Client: The target is UPF0102 protein AHA_3896: MKGLLARMHQQWQNLFPSAPSKGQHFEQLAERWLQARGLQPVTRNYRCRGGEIDLIMRQGETLVFVEVRYRSQTSHGGAAASVTRCKQHKIVLAARHYFKQHAINEASQACRFDVIAFEGDQPDWIQNAF

The starting antibody Fv is: VH: QVQLVQSGAEVKKPGASVKVSCKAFGYNPLYYSIHWVRQAPGQGLEWVGWINNFDGDTNYAQKFQGRVTMTRDTSISTAYMELSRLRSDDTAVYYCARLSSDVSALAIWGQGTMVTVSS VL: DIQMTQSPSSVSASVGDRVTIACRASESIGNNLNWYQQRPGKAPQLLIYAASKLQSGVPSRFSGSGSGTDFTLTINSLQPEDFATYYCQQAQSLPLTFGGGTKLEIK

In silico complex, binder last:
Amino acid sequence: MKGLLARMHQQWQNLFPSAPSKGQHFEQLAERWLQARGLQPVTRNYRCRGGEIDLIMRQGETLVFVEVRYRSQTSHGGAAASVTRCKQHKIVLAARHYFKQHAINEASQACRFDVIAFEGDQPDWIQNAF
Amino acid sequence: QVQLVQSGAEVKKPGASVKVSCKAFGYNPLYYSIHWVRQAPGQGLEWVGWINNFDGDTNYAQKFQGRVTMTRDTSISTAYMELSRLRSDDTAVYYCARLSSDVSALAIWGQGTMVTVSS
Amino acid sequence: DIQMTQSPSSVSASVGDRVTIACRASESIGNNLNWYQQRPGKAPQLLIYAASKLQSGVPSRFSGSGSGTDFTLTINSLQPEDFATYYCQQAQSLPLTFGGGTKLEIK
Repeated sequence: MKGLLARMHQQWQNLFPSAPSKGQHFEQLAERWLQARGLQPVTRNYRCRGGEIDLIMRQGETLVFVEVRYRSQTSHGGAAASVTRCKQHKIVLAARHYFKQHAINEASQACRFDVIAFEGDQPDWIQNAF
Repeated sequence: QVQLVQSGAEVKKPGASVKVSCKAFGYNPLYYSIHWVRQAPGQGLEWVGWINNFDGDTNYAQKFQGRVTMTRDTSISTAYMELSRLRSDDTAVYYCARLSSDVSALAIWGQGTMVTVSS
Repeated sequence: DIQMTQSPSSVSASVGDRVTIACRASESIGNNLNWYQQRPGKAPQLLIYAASKLQSGVPSRFSGSGSGTDFTLTINSLQPEDFATYYCQQAQSLPLTFGGGTKLEIK
């Protein structure tokens, strides 16, 4: 389903004038990293008016909405796992839009909001981050 | 631990209103809606409605439409159910409940609030 | 609204017996069917979700089956703590609706 080779191809083509954004690179890494840990991909870069979700994954029956974060190399402490309240509200808004678009009964669907925070290529997975 | 704690028992006269509270502990309530379910003495479970804690959006069972109001105060992690124009057949235990993060069912319940409506 | 019909309304049984409780939905709900156990004076407790999946901590003598409109809760080898009231509940759509309950009493 997800074109891993196509994503990698698009990522590397952008190293020269058309390289993928830094955000797209880390989103692809996060998806692969979570898949290796048993999560199933559902959707990437889900957008609606007023919000966006980087990754939507599934763990068992739970929909997992993932925000992917990264820091510059000059910030060698733990990656910034905190998501601002403004960003949190935008992500929740997009999740509610996703439920409507897919005819999912929001009142009866287990879900959670996770953060994958990168420092370099090392991910830190914060489950139920918000 | 994840927990819902409800306000204490209430005795009301017909025609009055009651407001039951449900305080959340051990999790961020913004992301978990609250269901309200009641049970008259010796009777079954009856869904009253649901509130989305994120924006206060609600859905009420038709029989309570116009008499029930569900609200929340996110600053104190508390959801409320107010039932007005009480009748003797509103005598029941009122529960709040929510999903768990990994189970699509009402896995977490408050202890219940007895509301008695009598003259 | 989706009506949930539960039968029987009560059953008398002895420790060690096998008991089966039926639940029927007025329209298809897929596997969006939950079962709850309620002991007297206590809040309901989730027993089975998604028609057949046991909640954490529920003994394996409980099982659920069915899909669509017809569902069954089975208790193998009843224990004294199993004498309670059981409710099915559909999670397909709002309003959420419960079966009328089945009271399981000691014979």

Consultant: Every structure and binding outcome here is predicted from a model, not measured.

Client: Numbering sequentially along the antibody's heavy chain (HC) and light chain (LC), what do HC D102E and LC L94S do?

Consultant: The modelled interaction gets much weaker. HC Asp102 only grazes target Thr62 and Ala110, while LC Leu94 rests against target Ala107. Glutamate lengthens the acidic side chain, and serine takes away nonpolar surface. The variant has no reliable predicted placement, so its contacts are unknown, and the starting design remains the current lead.

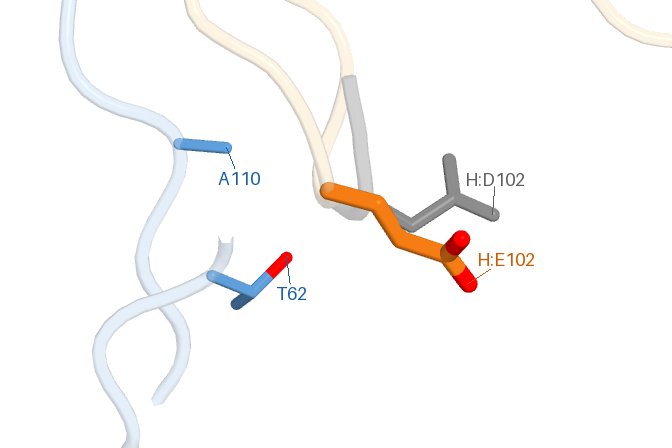
HC D102E is overlaid on the earlier pose near target Thr62 and Ala110, with the old side chain gray, the new one orange and target residues blue. In every panel, a dashed line is a polar contact in that particular model; the discussion ignores those that don't recur across predictions.

Client: What about HC W50L with LC L94F?

Consultant: Predicted binding is far weaker. HC Trp50, in CDR-H2, lies against target Glu106 and Ala107, and LC Leu94 meets the same alanine. Shrinking one side chain while enlarging the other may spoil the fit around this target loop, though no dependable arrangement emerges to show it.

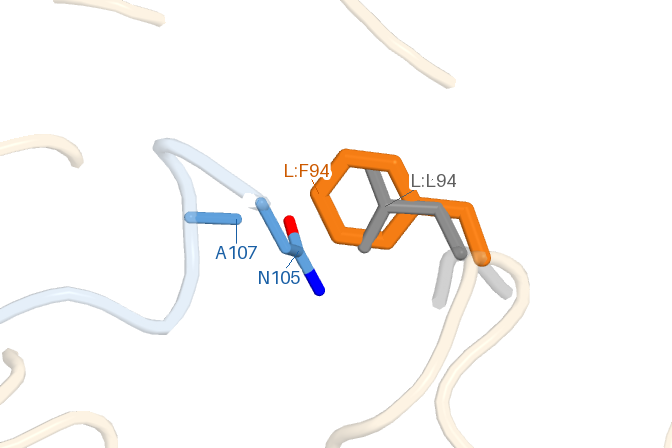
LC L94F is superimposed on the earlier pose beside target Asn105 and Ala107.

Client: How does HC D57E fare alongside HC S101L?

Consultant: This pair greatly weakens the modelled interaction. HC Asp57 forms a salt bridge with target Arg96, and HC Ser101, in CDR-H3, hydrogen-bonds through its backbone to target Thr62. Glutamate keeps the charge, whereas leucine adds bulk that might crowd the backbone contact. The variant's position is too uncertain to tell.

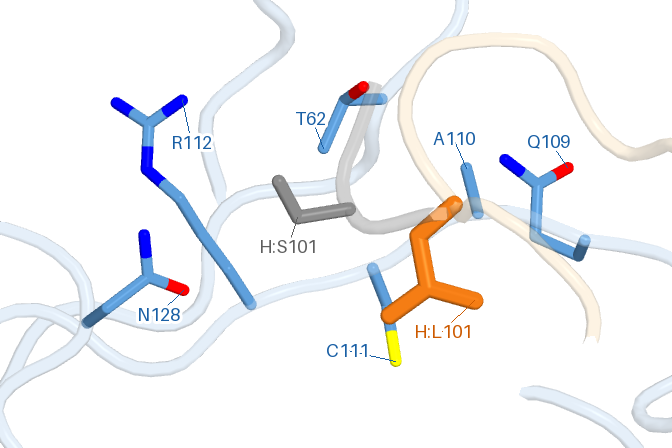
HC S101L is laid onto the earlier pose among target residues including Thr62, Gln109 and Ala110.

Client: And HC Y31L together with HC L99V?

Consultant: The computed interaction is much weaker. HC Tyr31, in CDR-H1, hydrogen-bonds to target Gln88 and nestles against Val92, Phe113 and Phe130. HC Leu99 contacts target Ser108 and Gln109. Both replacements are smaller and may leave gaps, and leucine cannot make the tyrosine's side-chain hydrogen bond. No clear binding mode remains.

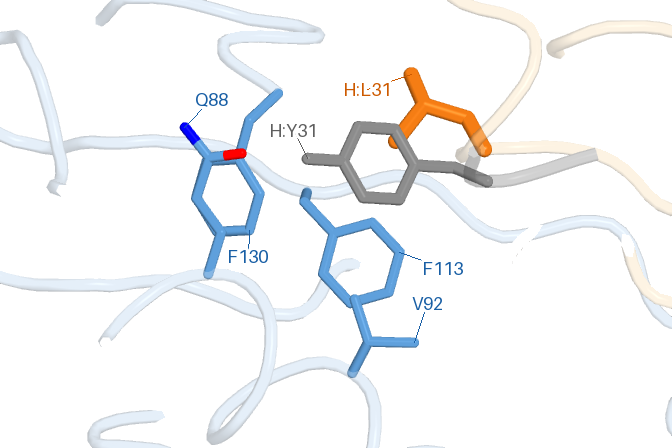
HC Y31L appears on the earlier pose with target Gln88, Val92, Phe113 and Phe130.

Client: Suppose HC Y31L comes with HC L30R instead?

Consultant: Again the modelled interaction gets far weaker. HC Leu30 only brushes target His89, so it has little contact to lose, and the model cannot say where the arginine goes. Removing the aromatic ring from the target's hydrophobic patch is a plausible cause shared with the previous variant, although neither isolates it.

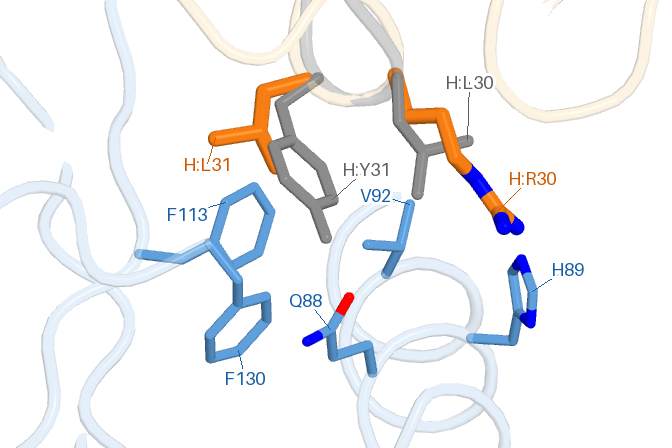
HC Y31L and L30R are overlaid on the earlier pose near target Gln88, His89, Val92 and Phe130.

Client: What happens with HC F54I and HC V103F?

Consultant: Expected binding weakens sharply. HC Phe54 sits against His89 and Val92 on a target helix, while HC Val103 hardly reaches target Ala110. Branched isoleucine may cover the helix less well than a flat ring, and the new phenylalanine may need more room than CDR-H3 has. Neither idea can be checked without a trustworthy complex.

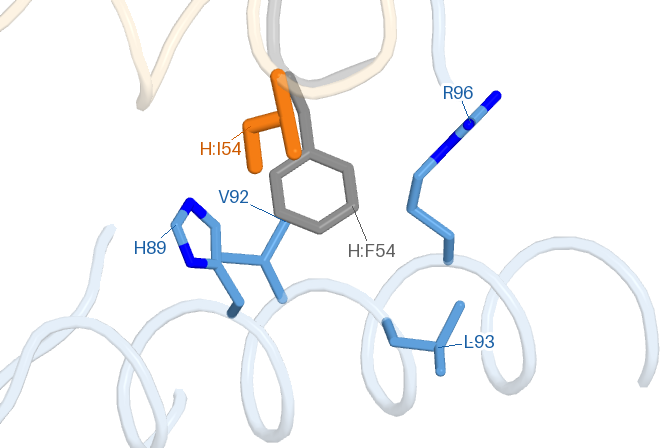
HC F54I is set onto the earlier pose by target His89, Val92, Leu93 and Arg96.

Client: In CDR-L3, what do LC A91Y and LC L96W give?

Consultant: They give a much weaker modelled interaction. The backbone of LC Ala91 hydrogen-bonds to target Asn105 and Ser108, which LC Leu96 touches lightly. Backbone bonds require a close approach, and two large rings could obstruct it. The antibody finds no convincing position.

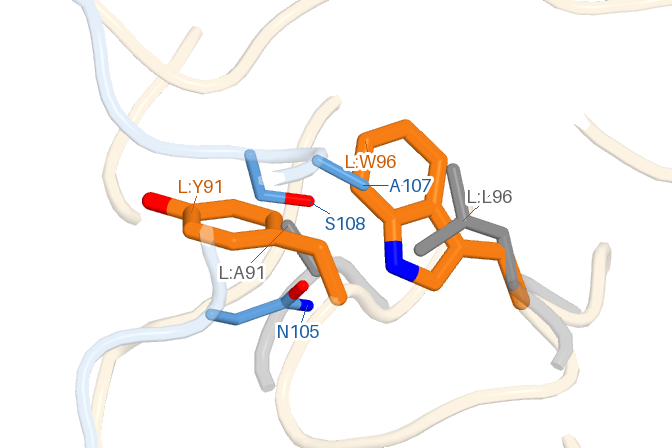
LC A91Y and L96W are superimposed on the earlier pose with target Asn105, Ala107 and Ser108.

Client: And LC A91Y paired with LC L96T?

Consultant: Predicted binding is far weaker here too. With either a large or a small replacement for LC Leu96, there is no reliable placement against target Asn105 and Ser108. That casts suspicion on the shared tyrosine, though losing the leucine could also matter in both variants.

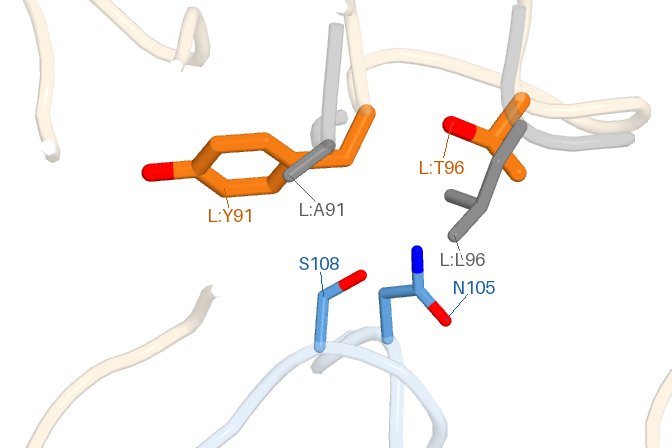
LC A91Y and L96T are drawn on the earlier pose beside target Asn105 and Ser108.

Client: How about HC Y31W with LC A50N?

Consultant: The interaction weakens greatly in the model. Tryptophan is still aromatic, but it is wider than HC Tyr31 and has no hydroxyl to offer target Gln88, so the patch around Val92 may be selective about shape. LC Ala50 only skims target Glu61. Neither replacement's contacts can be assigned with confidence.

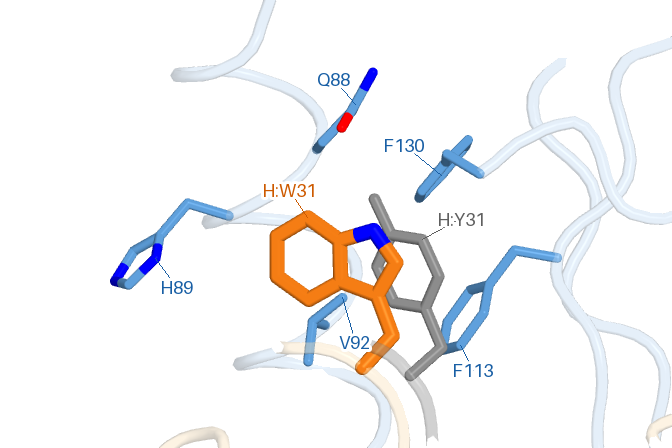
HC Y31W is shown with target Gln88, His89, Val92, Phe113 and Phe130.

Client: What follows from HC N52I and HC V103I?

Consultant: The modelled interaction becomes much weaker. HC Asn52, in CDR-H2, leans on target Arg96 and hydrogen-bonds to Glu106. Isoleucine replaces its amide with a branched hydrocarbon, while the other mutation adds a carbon near target Ala110. The complex is poorly defined, and the old contacts do not reveal which change matters.

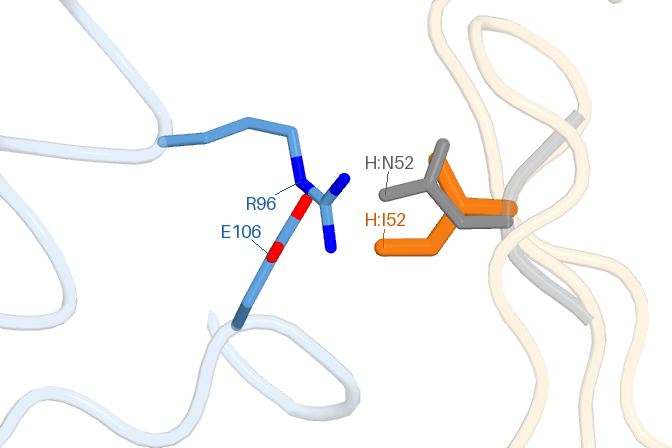
HC N52I is overlaid on the earlier pose with target Arg96 and Glu106.

Client: And HC N52Y plus LC K53R?

Consultant: Computed binding drops steeply. Tyrosine may be too large for the space HC Asn52 occupies by target Arg96 and Glu106. LC Lys53 makes a salt bridge with target Glu61, and arginine keeps that charge but changes its reach and shape. No settled geometry is available to separate the effects.

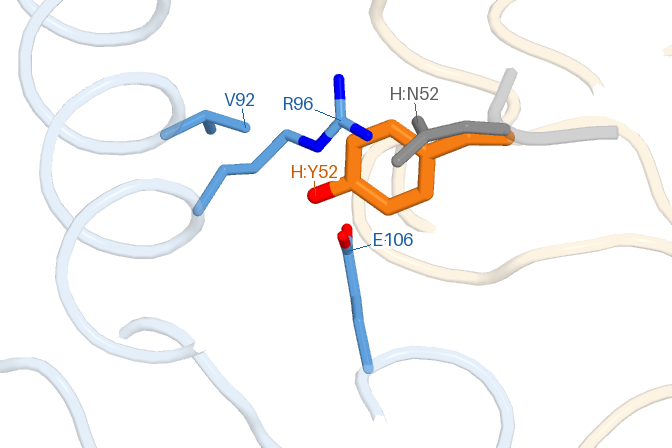
HC N52Y is placed on the earlier pose near target Val92, Arg96 and Glu106.

Client: What of HC N52D with HC D57Q?

Consultant: This variant's modelled interaction is far weaker. Glutamine removes the charge that HC Asp57 pairs with target Arg96, while aspartate at HC 52 would put a negative charge beside target Glu106. Lost attraction and added repulsion are both plausible, though the prediction yields no dependable placement.

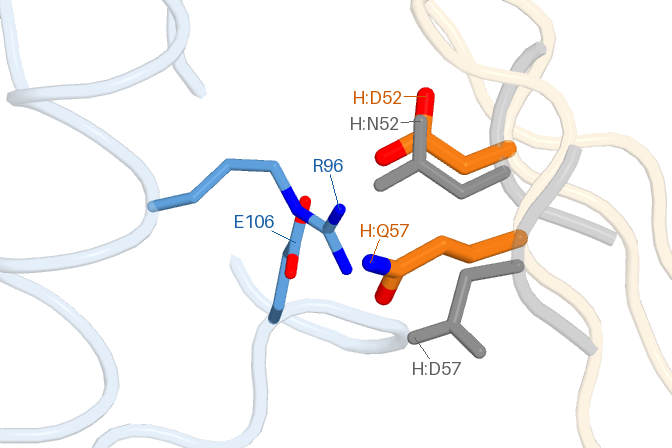
HC N52D and D57Q are laid onto the earlier pose beside target Arg96 and Glu106.

Client: How do HC L30R and HC N52V do together?

Consultant: The modelled interaction gets much stronger, and this variant becomes the current lead. Where leucine only brushed target His89, HC Arg30 lies along target Arg85 and Phe130 and hydrogen-bonds to Gln88. Its long chain and polar tip seem to suit that mixed surface despite the like charge of Arg85. HC Val52 keeps the contact with target Arg96 but gives up the bond to Glu106. Elsewhere, HC Tyr27 now meets target Asn128 and hydrogen-bonds to its backbone.

Neither mutation can take sole credit. Still, the HC Asn52 hydrogen bond is evidently dispensable here, and the earlier loss with HC L30R probably owes more to its partner, Y31L.

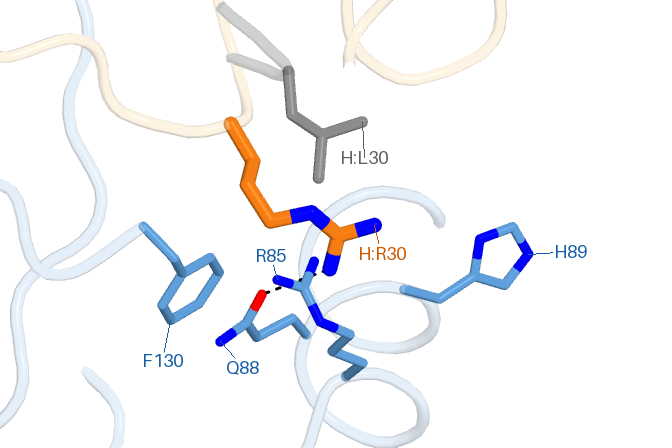
HC L30R is shown among target Arg85, Gln88, His89 and Phe130.

Client: With both mutations carried forward, what do HC F54G and LC L94E do?

Consultant: They make predicted binding far weaker than the current lead's. Glycine removes the ring covering target His89 and Val92, and glutamate puts a charge where LC Leu94 met target Ala107. Both probably sacrifice nonpolar packing, and the model no longer places the antibody reliably.

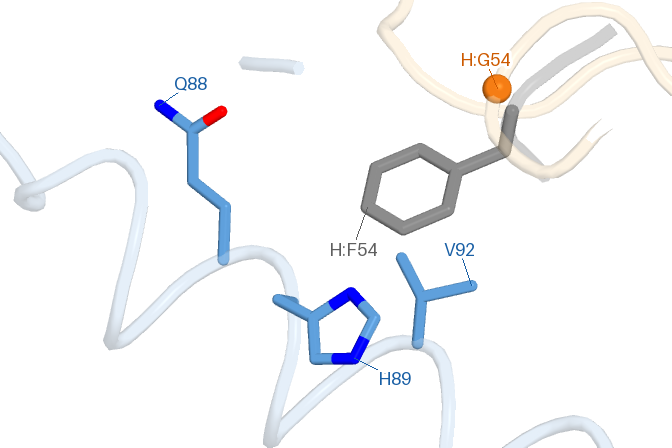
HC F54G is superimposed on the earlier pose near target Gln88, His89 and Val92.

Client: What about LC Y49H and LC K53R?

Consultant: The modelled interaction gets much weaker. In the current lead, framework residue LC Tyr49 presses against target Glu61 while LC Lys53 pairs with its charge. Histidine makes a hydrogen bond to Glu61, but arginine holds no stable target contact, and HC Arg30 loses its bond to target Gln88. The new bond apparently cannot offset those losses: conserving a charge need not conserve a salt bridge.

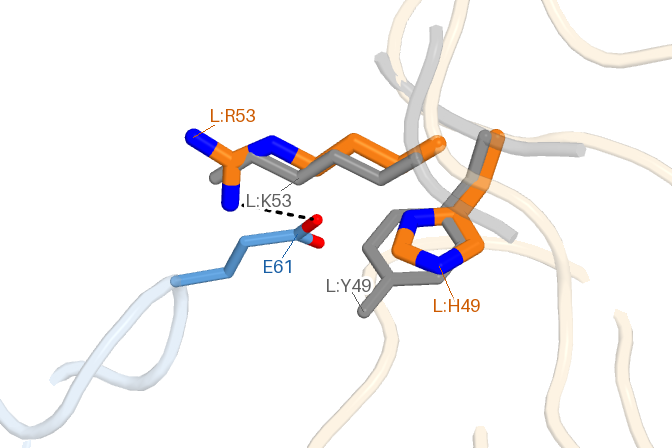
LC K53R and Y49H are shown with target Glu61.

Client: And HC H35W combined with LC A50N?

Consultant: Computed binding is weaker. Like the histidine, HC Trp35 touches target Ala107 and hydrogen-bonds to its backbone, and LC Asn50 turns a marginal contact with target Glu61 into a hydrogen bond. However, HC Arg30 loses its packing against target Arg85, LC Ala91 its bond to target Ser108, and LC Leu94 its contact with target Ala107. The larger ring may displace its neighbours, though its effect is not isolated. The current lead stays.

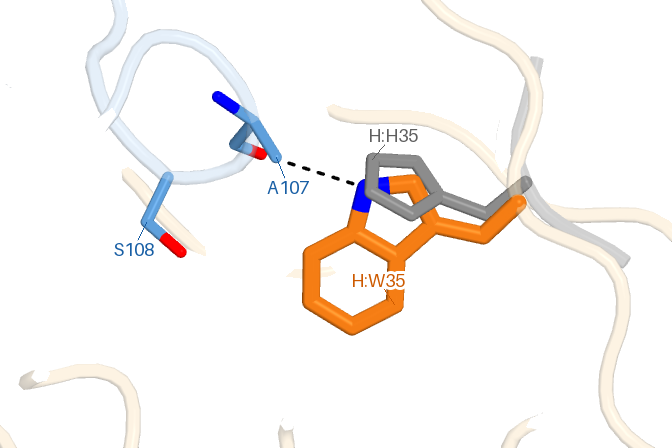
HC H35W is shown beside target Ala107 and Ser108.

Client: What comes of HC D57E with HC S104N?

Consultant: The modelled interaction gets stronger, so both mutations join the current lead. HC Glu57 retains the salt bridge to target Arg96, though not the packing aspartate had there. In CDR-H3, HC Ser104 touched target Gln109 and bonded to the backbones of Ser108 and Ala110. Asparagine drops the Ser108 bond, keeps the other contacts and adds hydrogen bonds to target Glu61 and Gln109. Its longer amide, both donor and acceptor, may explain the gain, but the two mutations arrive together. The result also suggests that HC S101L was the problem in the earlier D57E variant.

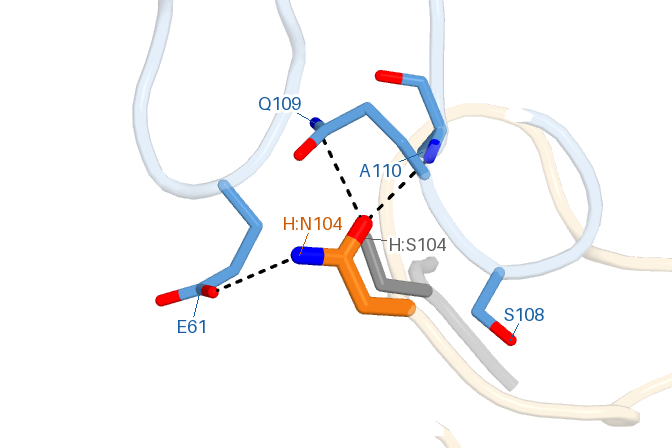
HC S104N is shown with target Glu61, Ser108, Gln109 and Ala110.

Client: Which design is best overall?

Consultant: It carries HC L30R, N52V, D57E and S104N, with a confidently modelled interface and far stronger predicted binding than the start. Its sequence is: VH: QVQLVQSGAEVKKPGASVKVSCKAFGYNPRYYSIHWVRQAPGQGLEWVGWIVNFDGETNYAQKFQGRVTMTRDTSISTAYMELSRLRSDDTAVYYCARLSSDVNALAIWGQGTMVTVSS VL: DIQMTQSPSSVSASVGDRVTIACRASESIGNNLNWYQQRPGKAPQLLIYAASKLQSGVPSRFSGSGSGTDFTLTINSLQPEDFATYYCQQAQSLPLTFGGGTKLEIK

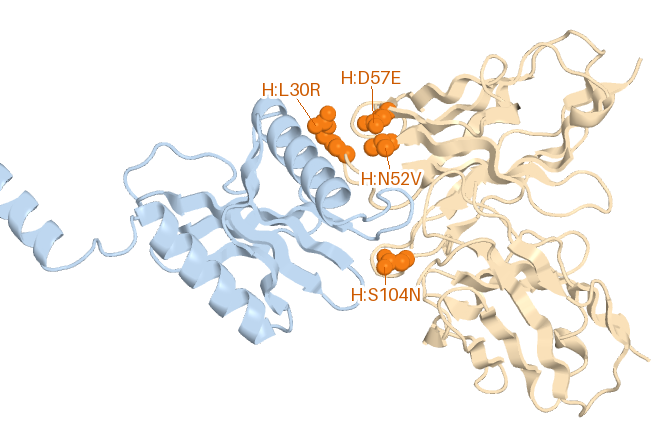
The whole final complex shows the target in pale blue and the binder in pale orange, with side chains that differ from the start as orange spheres.

Client: What does this target want from a binder?

Consultant: The predictions favor aromatic cover around target Val92, supplied by HC Tyr31 and Phe54. In the final design, that tyrosine also meets target Cys111 and Phe113, and its hydrogen bond goes to Glu106. Nearby, they favor a long, polar-tipped HC Arg30 reaching target Gln88 and Phe130, together with a compact valine at HC 52, and acids at HC 55 and 57 for target Arg96.

The target loop from Asn105 to Ala110 appears to suit close packing from HC Trp50, HC Leu99 and LC Leu94, plus hydrogen bonds from HC His35, HC Asn104 and the backbone of a small LC Ala91. Target Glu61 pairs with LC Tyr49 and Lys53.

The predictions discourage replacing those aromatics, adding bulk at HC 35, HC 101 or LC 91, placing an acid beside target Glu106, and swapping LC Lys53 for arginine. Because every variant changes two residues, each single-position preference remains an inference.